Biochemist: What is the target, and where does the binder sit?

Structural biologist: It is a YCII-related domain-containing protein from Bacteroidota, possibly just one domain of it. The binder, an antibody Fv, covers a largely polar patch of helices and neighbouring loops. All structures and outcomes here are computed, not measured.

Biochemist: The target sequence is: MFIIELTYKVSLTEVDPFMAEHMAFLEKNYALGNFLASGRKVPRDGGLIFCQADSKAHIEALMQEDPFVYQDLADVRVIEFVASRAEAGLQGLLASS

The starting Fv is: VH: EVQLVESGGGLVQPGGSLRLSCAASEFTVSDNAMSWVRQAPGKGLEWVSVIFVSGSTHYADSVKGRFTISRDSSKNTLYLQMNSLRAEDTAVYYCARKGVNSGFDYWGQGTLVTVSS VL: DIQMTQPPSPLFASVGDRVTITCRASQSIRKNLAWYQQKPGKAPKLLIYKASNLQSGVPSRFSGSGSETEFTLTISSLQPDDFATYYCQQLSDLTMTFGQGTKVEIK

A model of the two together, with the target as the first chain:
């Protein structure tokens, strides 16, 4: 399991023109089964994406397609974790499942 | 060491087809953005196509609809299918890896495609 | 499409000169620019990425600067090995276009 953290390094007025393309990138990766959940941070200085992938390196390369990344609008941090506990509806995310 | 080796170039008549191959070693093609770049004799570099980790593809307008980039993870190989070839497609074709947060950090030595009657 | 312009070419210089190569983008690409060196019969070599970051193994006499639409590659003291063609490339959109190239020739 991985969490992708995006942290804006520009103002929201510079991010907003790329929002539609960013949402299309998210939609494609939800359809492919890569992304599980995503949302904006509070305060809104970026976003988080929960995802499944074979490796951290694969995720880092995948993020090069996101306009927030290739337009240099945000920094990317990838956190790998082992899902060891989950709520009943989310048991399929556990490492041993 | 990282290596990229292109093959499949040659002489072809206008309207013909060729498939170029790029065999990679020491890294996984499907885990990286991969690109084709061409250079006509005595001319500059021209970006041709990219395939991203997601499988998304993009093309230069000059080749769109005629060229198809693809990959085969079992052979760790990048491909460029070139159809409806024209004289202006004559060039050395390089495959390259796009580095994460970087430019094209590894290049092959190229394969020559000549389109001539 | 984002157009990349590299005027003028060729550029004539002598060993020891400070050489400056410019690149202009048709719209802002922020810092999403790479510089390459190419010698005849050889594949291009990455010199600079993200406008100013030196690629591993590239001599420190090479440096890059600029942002938005105006970019510069600088060779602080030209060496015999530096007579080559230099290309800029934008990586700000998914079509990754190159400049026309600037050939550095012996004066």
């Amino acid at each position: 399991m991985f969490i992708i953290e995006l942290t804006y390094k520009v103002s929201l007025t510079e991010v907003d023109p790329f929002m539609a393309e960013h949402m299309a990138f998210l939609e494609k990766n939800y359809a492919l089964g890569n992304f599980l959940a995503s949302g904006r941070k509070v305060p809104r200085d970026g976003g988080l994406i929960f995802c499944q992938a074979d490796s951290k390196a694969h995720i880092e390369a995948l993020m090069q397609e996101d306009p927030f990344v290739y337009q240099d609008l945000a920094d990317v941090r990838v956190i790998e974790f082992v899902a060891s506990r989950a709520e009943a509806g989310l048991q399929g995310l556990l490492a041993s499942s | 060491e990282v290596q990229l080796v292109e093959s499949g170039g040659g002489l072809v008549q206008p309207g013909g087809s060729l498939r170029l191959s790029c065999a990679a070693s020491e890294f996984t093609v499907s885990d990286n953005a991969m690109s084709w770049v061409r250079q006509a004799p005595g001319k500059g570099l021209e970006w041709v196509s990219v395939i991203f980790v997601s499988g998304s593809t993009h093309y230069a307008d000059s080749v769109k609809g005629r060229f198809t980039i693809s990959r085969d993870s079992s052979k760790n190989t990048l491909y460029l299918q070139m159809n409806s070839l024209r004289a202006e497609d004559t060039a050395v074709y390089y495959c390259a890896r796009k580095g994460v947060n970087s430019g094209f950090d590894y290049w092959g030595q190229g394969t020559l495609v000549t389109v001539s009657s | 499409d984002i157009q990349m312009t590299q005027p003028p070419s060729p550029l004539f210089a002598s060993v020891g000169d400070r050489v400056t190569i410019t690149c202009r983008a048709s719209q802002s690409i922020r810092k999403n620019l790479a510089w390459y060196q190419q010698k005849p019969g050889k594949a291009p070599k990455l010199l600079i990425y993200k406008a100013s970051n030196l690629q591993s193994g590239v001599p420190s006499r090479f440096s890059g600067s600029g942002s938005e639409t105006e970019f510069t590659l600088t060779i602080s003291s030209l060496q015999p090995d530096d007579f080559a063609t230099y290309y800029c490339q934008q990586l700000s959109d998914l079509t990754m276009t190159f400049g026309q190239g600037t050939k550095v020739e012996i004066k």

How do we name residues?

Structural biologist: H: and L: mark the binder's heavy and light chains, each numbered sequentially; unprefixed residues are the target's. Each mutant is built on the running best and compared with it.

Biochemist: What does L:D93R do in CDR-L3?

Structural biologist: It is predicted to bind more tightly and becomes the running best. The aspartate only grazes Tyr70, whereas arginine hydrogen-bonds to Gln71. Its longer reach probably helps, even though L:Arg30 loses its bond to the Gln71 backbone.

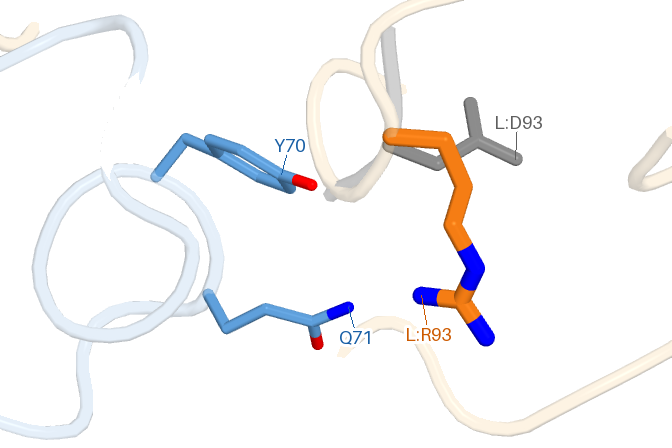
L:D93R beside Tyr70 and Gln71, with the old side chain gray, the new one orange and target residues blue. The close-ups each come from a single predicted structure, whose polar contacts are dashed; the text goes by what most predictions agree on, which may be fewer bonds.

Biochemist: And H:S56N, in CDR-H2?

Structural biologist: Predicted binding is essentially unchanged, so serine stays. Serine already hydrogen-bonds to Lys28; asparagine keeps that, packs against the lysine and also bonds to Glu65. The added contacts bring no evident benefit.

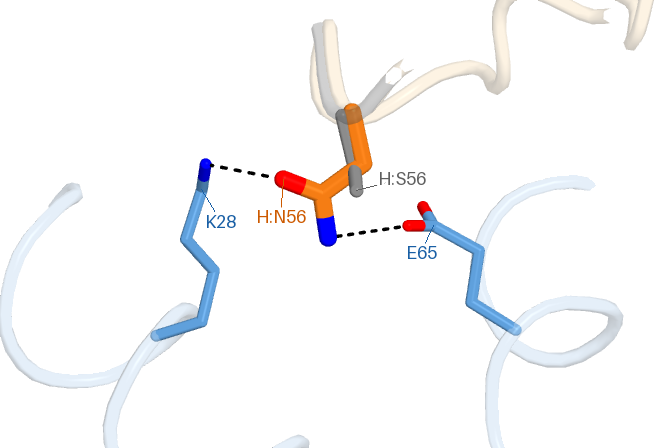
H:S56N with Lys28 and Glu65.

Biochemist: What about H:S30L+H:V100H+L:N32K?

Structural biologist: That mutant underperforms in silico. In CDR-H3, H:Val100 packs against Glu60, Ala61 and Gln64; histidine loses Ala61 and hydrogen-bonds to Gln64. In CDR-L1, lysine trades L:Asn32's bonds to the Tyr70 and Gln71 backbone for packing on Tyr70 and Asp72. H:Leu30, like the serine, only brushes His58. The losses could matter, but no mutation can be singled out.

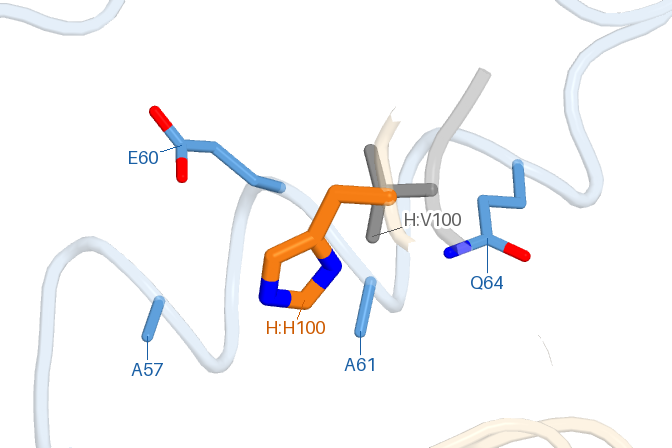
H:V100H with Ala57, Glu60, Ala61 and Gln64.

Biochemist: How does H:A33I+H:S56N+H:K98G fare?

Structural biologist: It is predicted to destabilize the complex. In CDR-H1, H:Ile33 packs on Gln64, which alanine hardly reaches, but glycine removes H:Lys98's hydrogen bond and packing there. H:Asn56 now only skims Lys28 and Glu65, and H:Val100 comes off Glu60 and Ala61. Since H:S56N alone is neutral, I suspect the other mutations or the combination.

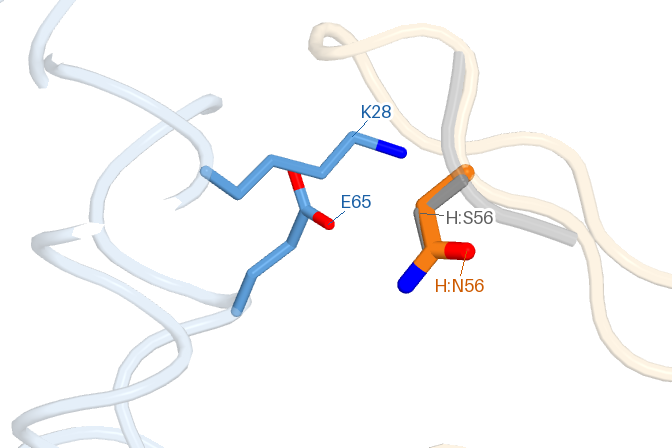
H:S56N with Lys28 and Glu65.

Biochemist: What happens with H:S30G, in CDR-H1?

Structural biologist: It performs about the same in silico and is not kept. Serine and glycine both make only glancing contact with His58, so there seems little to lose.

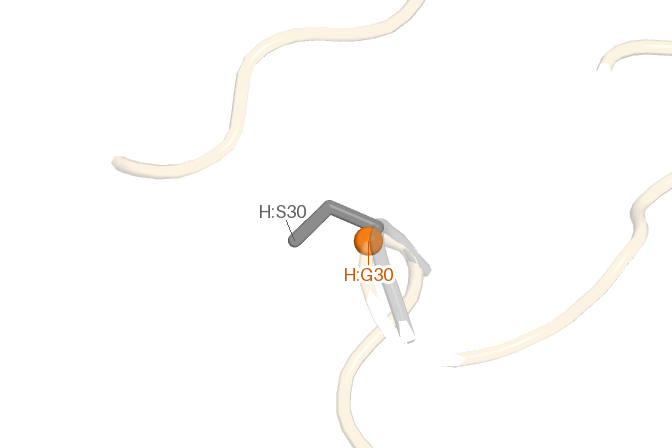
H:S30G, with no target residue near enough to draw.

Biochemist: And H:D31R+L:N32I+L:S92F?

Structural biologist: This mutant is predicted to bind much more tightly and becomes the running best. Where H:Asp31 hydrogen-bonds to His58, arginine packs against it and reaches Asp54 for a salt bridge. L:Ile32 gives up asparagine's backbone partners to pack on Gln71 and Asp72. L:Phe92 keeps serine's backbone hydrogen bond to Gln71 and replaces the side-chain bond with packing. Nearby, L:Arg30 regains the Gln71 backbone but loses a salt bridge to Glu14, and H:Ser56 gains a bond to Glu65. Charge pairing and burial of the carbon parts of polar side chains may both help, though this mutant cannot divide the credit.

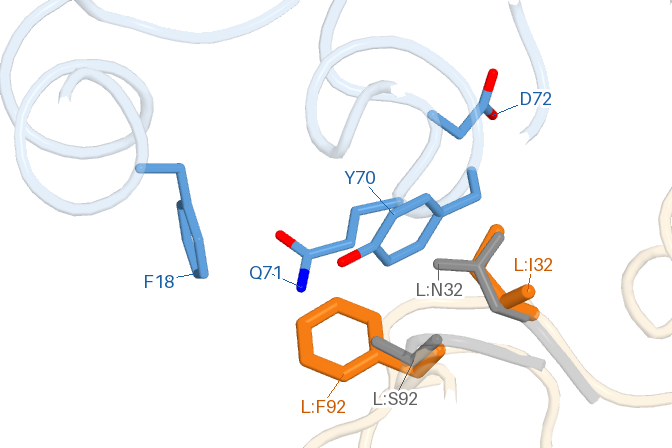
L:N32I and L:S92F with Phe18, Tyr70, Gln71 and Asp72.

Biochemist: What does L:L94S do in CDR-L3?

Structural biologist: Predicted binding is far weaker. Leucine packs against Tyr70, and serine scarcely reaches it. With nothing else mutated, that suggests nonpolar contact with this tyrosine is important.

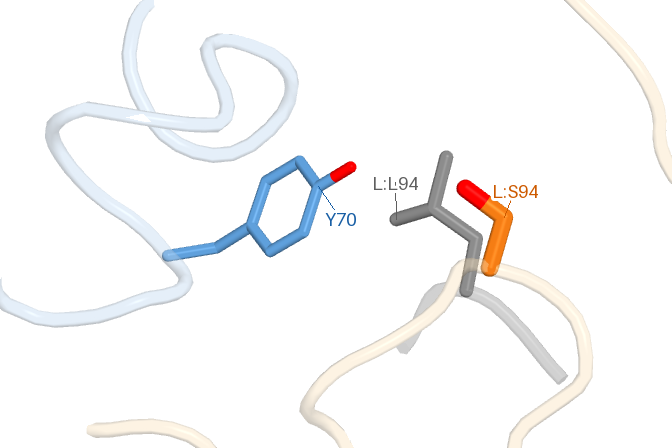
L:L94S beside Tyr70.

Biochemist: How about H:F52L+H:S102I+L:R93G?

Structural biologist: It underperforms badly in silico, and no reliable pose emerges. Beforehand, H:Phe52 in CDR-H2 packs on Glu65, while H:Ser102 and L:Arg93 touch the target only lightly in the running best. Losing the ring or altering the loops' shapes could be responsible, but there are no trustworthy new contacts to judge by.

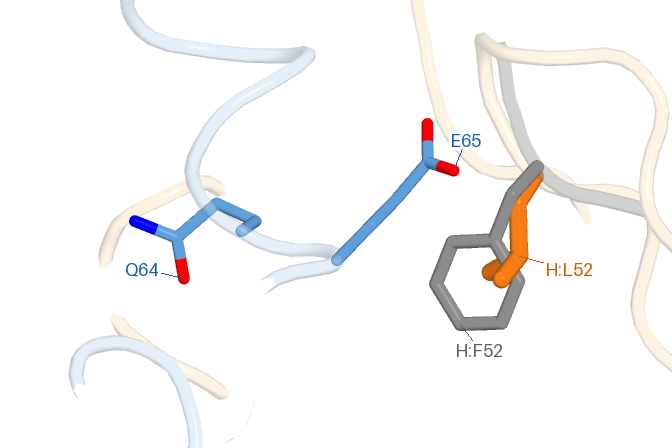
H:F52L with Gln64 and Glu65.

Biochemist: And L:L94Y?

Structural biologist: It is predicted to destabilize the complex greatly. Tyrosine keeps leucine's packing on Tyr70, adds packing on Glu65 and hydrogen-bonds to that residue's backbone, so the contacts don't explain the loss. Taken with the serine mutant, it suggests a space suited to leucine's size and shape.

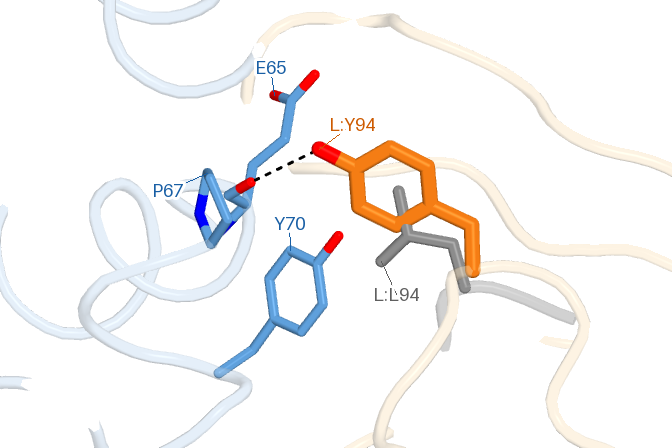
L:L94Y with Glu65, Pro67 and Tyr70.

Biochemist: What comes of H:S56G+L:I32M+L:L94M?

Structural biologist: The prediction is weaker binding. Glycine forfeits H:Ser56's hydrogen bonds to Lys28 and Glu65, and H:Val100 stops packing on Gln64. Both methionines keep the old packing and extend it, L:Met32 to Tyr70 and L:Met94 to Glu65. The lost bonds or methionine's flexibility might outweigh that; the effects cannot be separated.

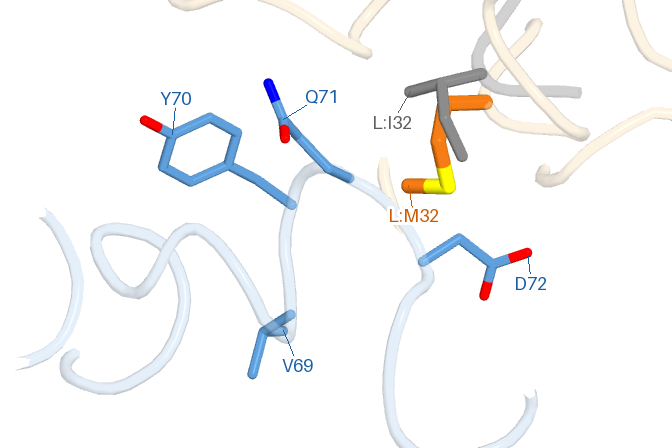
L:I32M with Val69, Tyr70, Gln71 and Asp72.

Biochemist: What about L:F92T, in CDR-L3?

Structural biologist: In silico, it underperforms by a wide margin. Threonine retains the backbone hydrogen bond to Gln71 but loses the ring's packing against it. That isolates the phenylalanine side chain, and I infer that its broad face is valuable here.

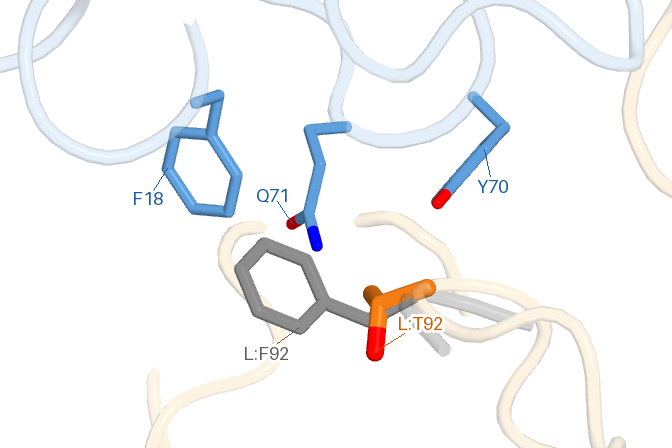
L:F92T with Phe18, Tyr70 and Gln71.

Biochemist: And H:G99A+L:R30Y+L:I32V?

Structural biologist: It is predicted to bind far more weakly, and the Fv cannot be placed with confidence. In the running best, L:Arg30 bonds to the Gln71 and Asp72 backbone and packs on Leu73; tyrosine lacks its guanidinium donors. Valine shortens L:Ile32, which rests on Gln71 and Asp72, and alanine restricts CDR-H3 where H:Gly99 grazes Gln64. Any of these could contribute.

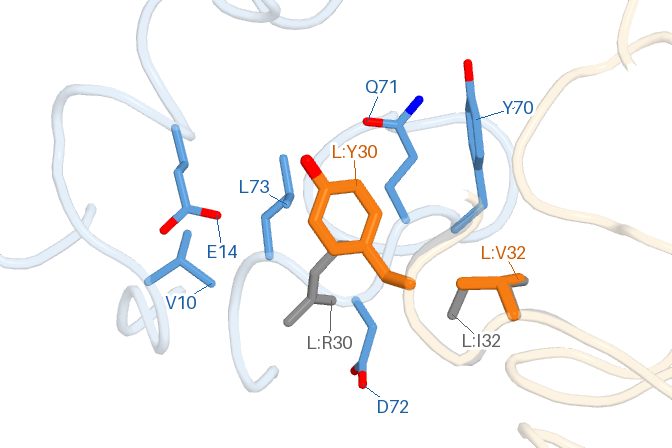
L:R30Y and L:I32V, laid onto the earlier design's pose, with Val10, Glu14, Tyr70, Gln71, Asp72 and Leu73.

Biochemist: How does H:F52Y+H:V53L+H:K98I fare?

Structural biologist: The modelled complex is strongly destabilized, and the pose changes. H:Phe52 on Glu65, H:Val53 on Ala61 and Leu62, and H:Lys98 bonded to Gln64 give way to tyrosine and leucine around Ala31 and Leu32, with isoleucine making no lasting contact. Larger side chains and the lost amine may together unsettle the original fit.

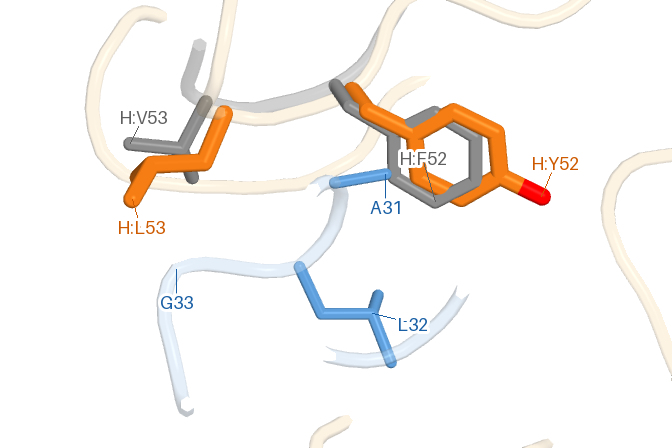
H:V53L and H:F52Y with Ala31, Leu32 and Gly33, the old binder laid onto the new pose.

Biochemist: What does H:V100N do in CDR-H3?

Structural biologist: It leaves predicted binding about level, so valine stays. Asparagine loses the packing on Glu60 but preserves both the packing and the backbone hydrogen bond to Gln64. The Glu60 contact therefore looks dispensable.

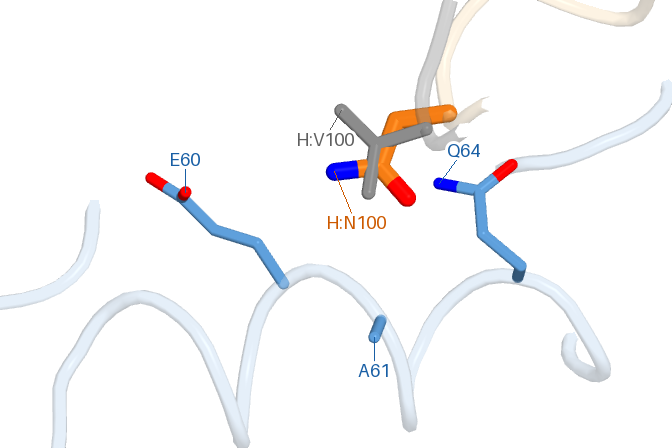
H:V100N with Glu60, Ala61 and Gln64.

Biochemist: And L:I32L, in CDR-L1?

Structural biologist: That mutant is predicted to bind more weakly. Both isomers pack on Gln71 and Asp72, so the contacts offer no explanation. Isoleucine's particular shape, branched close to the backbone, may simply fit better.

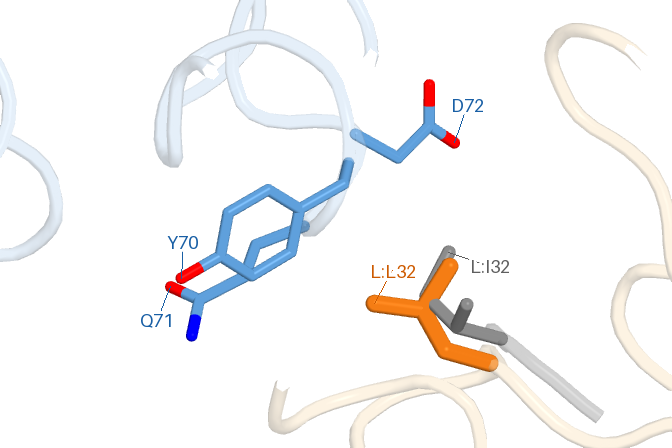
L:I32L with Tyr70, Gln71 and Asp72.

Biochemist: What about H:F52Y+L:I32N+L:F92R?

Structural biologist: It underperforms severely in silico. H:Tyr52 packs on Glu65 as phenylalanine does, but L:Asn32 loses isoleucine's packing and only brushes Asp72. L:Arg92 still lies against Gln71, without the backbone hydrogen bond. L:Arg30 leaves Leu73 and the Gln71 backbone for a salt bridge with Asp72. The single mutants at both light-chain positions make those changes likely contributors, without clearing the tyrosine.

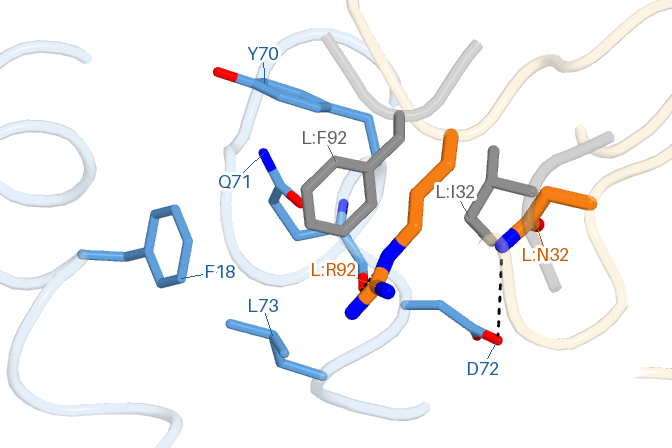
L:F92R and L:I32N with Phe18, Tyr70, Gln71, Asp72 and Leu73.

Biochemist: Which design is best overall?

Structural biologist: The one carrying H:D31R+L:N32I+L:S92F+L:D93R. It is predicted to bind much more tightly than the start, with a confidently modelled interface.

Its sequence is: VH: EVQLVESGGGLVQPGGSLRLSCAASEFTVSRNAMSWVRQAPGKGLEWVSVIFVSGSTHYADSVKGRFTISRDSSKNTLYLQMNSLRAEDTAVYYCARKGVNSGFDYWGQGTLVTVSS VL: DIQMTQPPSPLFASVGDRVTITCRASQSIRKILAWYQQKPGKAPKLLIYKASNLQSGVPSRFSGSGSETEFTLTISSLQPDDFATYYCQQLFRLTMTFGQGTKVEIK

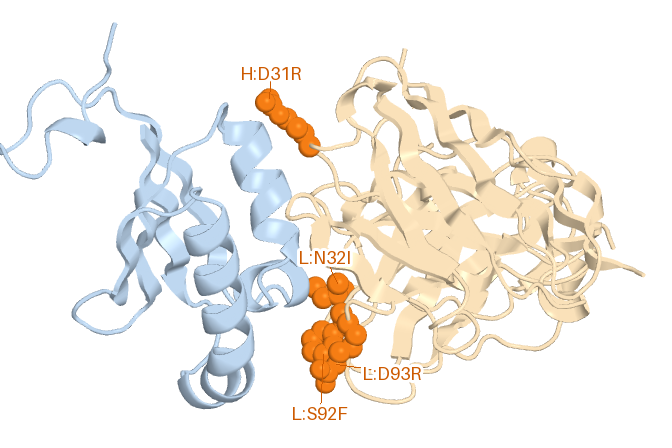
The whole final complex, with the target pale blue, the binder pale orange and side chains that differ from the start as orange spheres.

Biochemist: So what does this target want from a binder?

Structural biologist: The predictions most clearly favor well-fitted nonpolar side chains along Tyr70, Gln71 and Asp72: aromatic L:Phe92 on Gln71, medium-sized L:Leu94 on Tyr70, and branched L:Ile32 on Gln71 and Asp72. Arginine is favored over aspartate at L:93, though its contact is slight in the final complex.

Other positions are supported only by combined mutations and modelled contacts. L:Arg30 donates hydrogen bonds to the target backbone, H:Arg31 pairs with Asp54, and H:Lys98 bonds to Gln64. H:Phe52 and compact H:Val53 pack on the helix bearing Ala61, Leu62 and Glu65, while small polar H:Ser54 and H:Ser56 bond to Glu65, the latter also to Lys28. There is some latitude, with glycine tolerated at H:30 and asparagine at H:56 or H:100.

The predictions argue against shrinking L:Phe92, putting serine or tyrosine at L:94, or swapping L:Ile32 even for its isomer. They favor fit over simply adding contacts.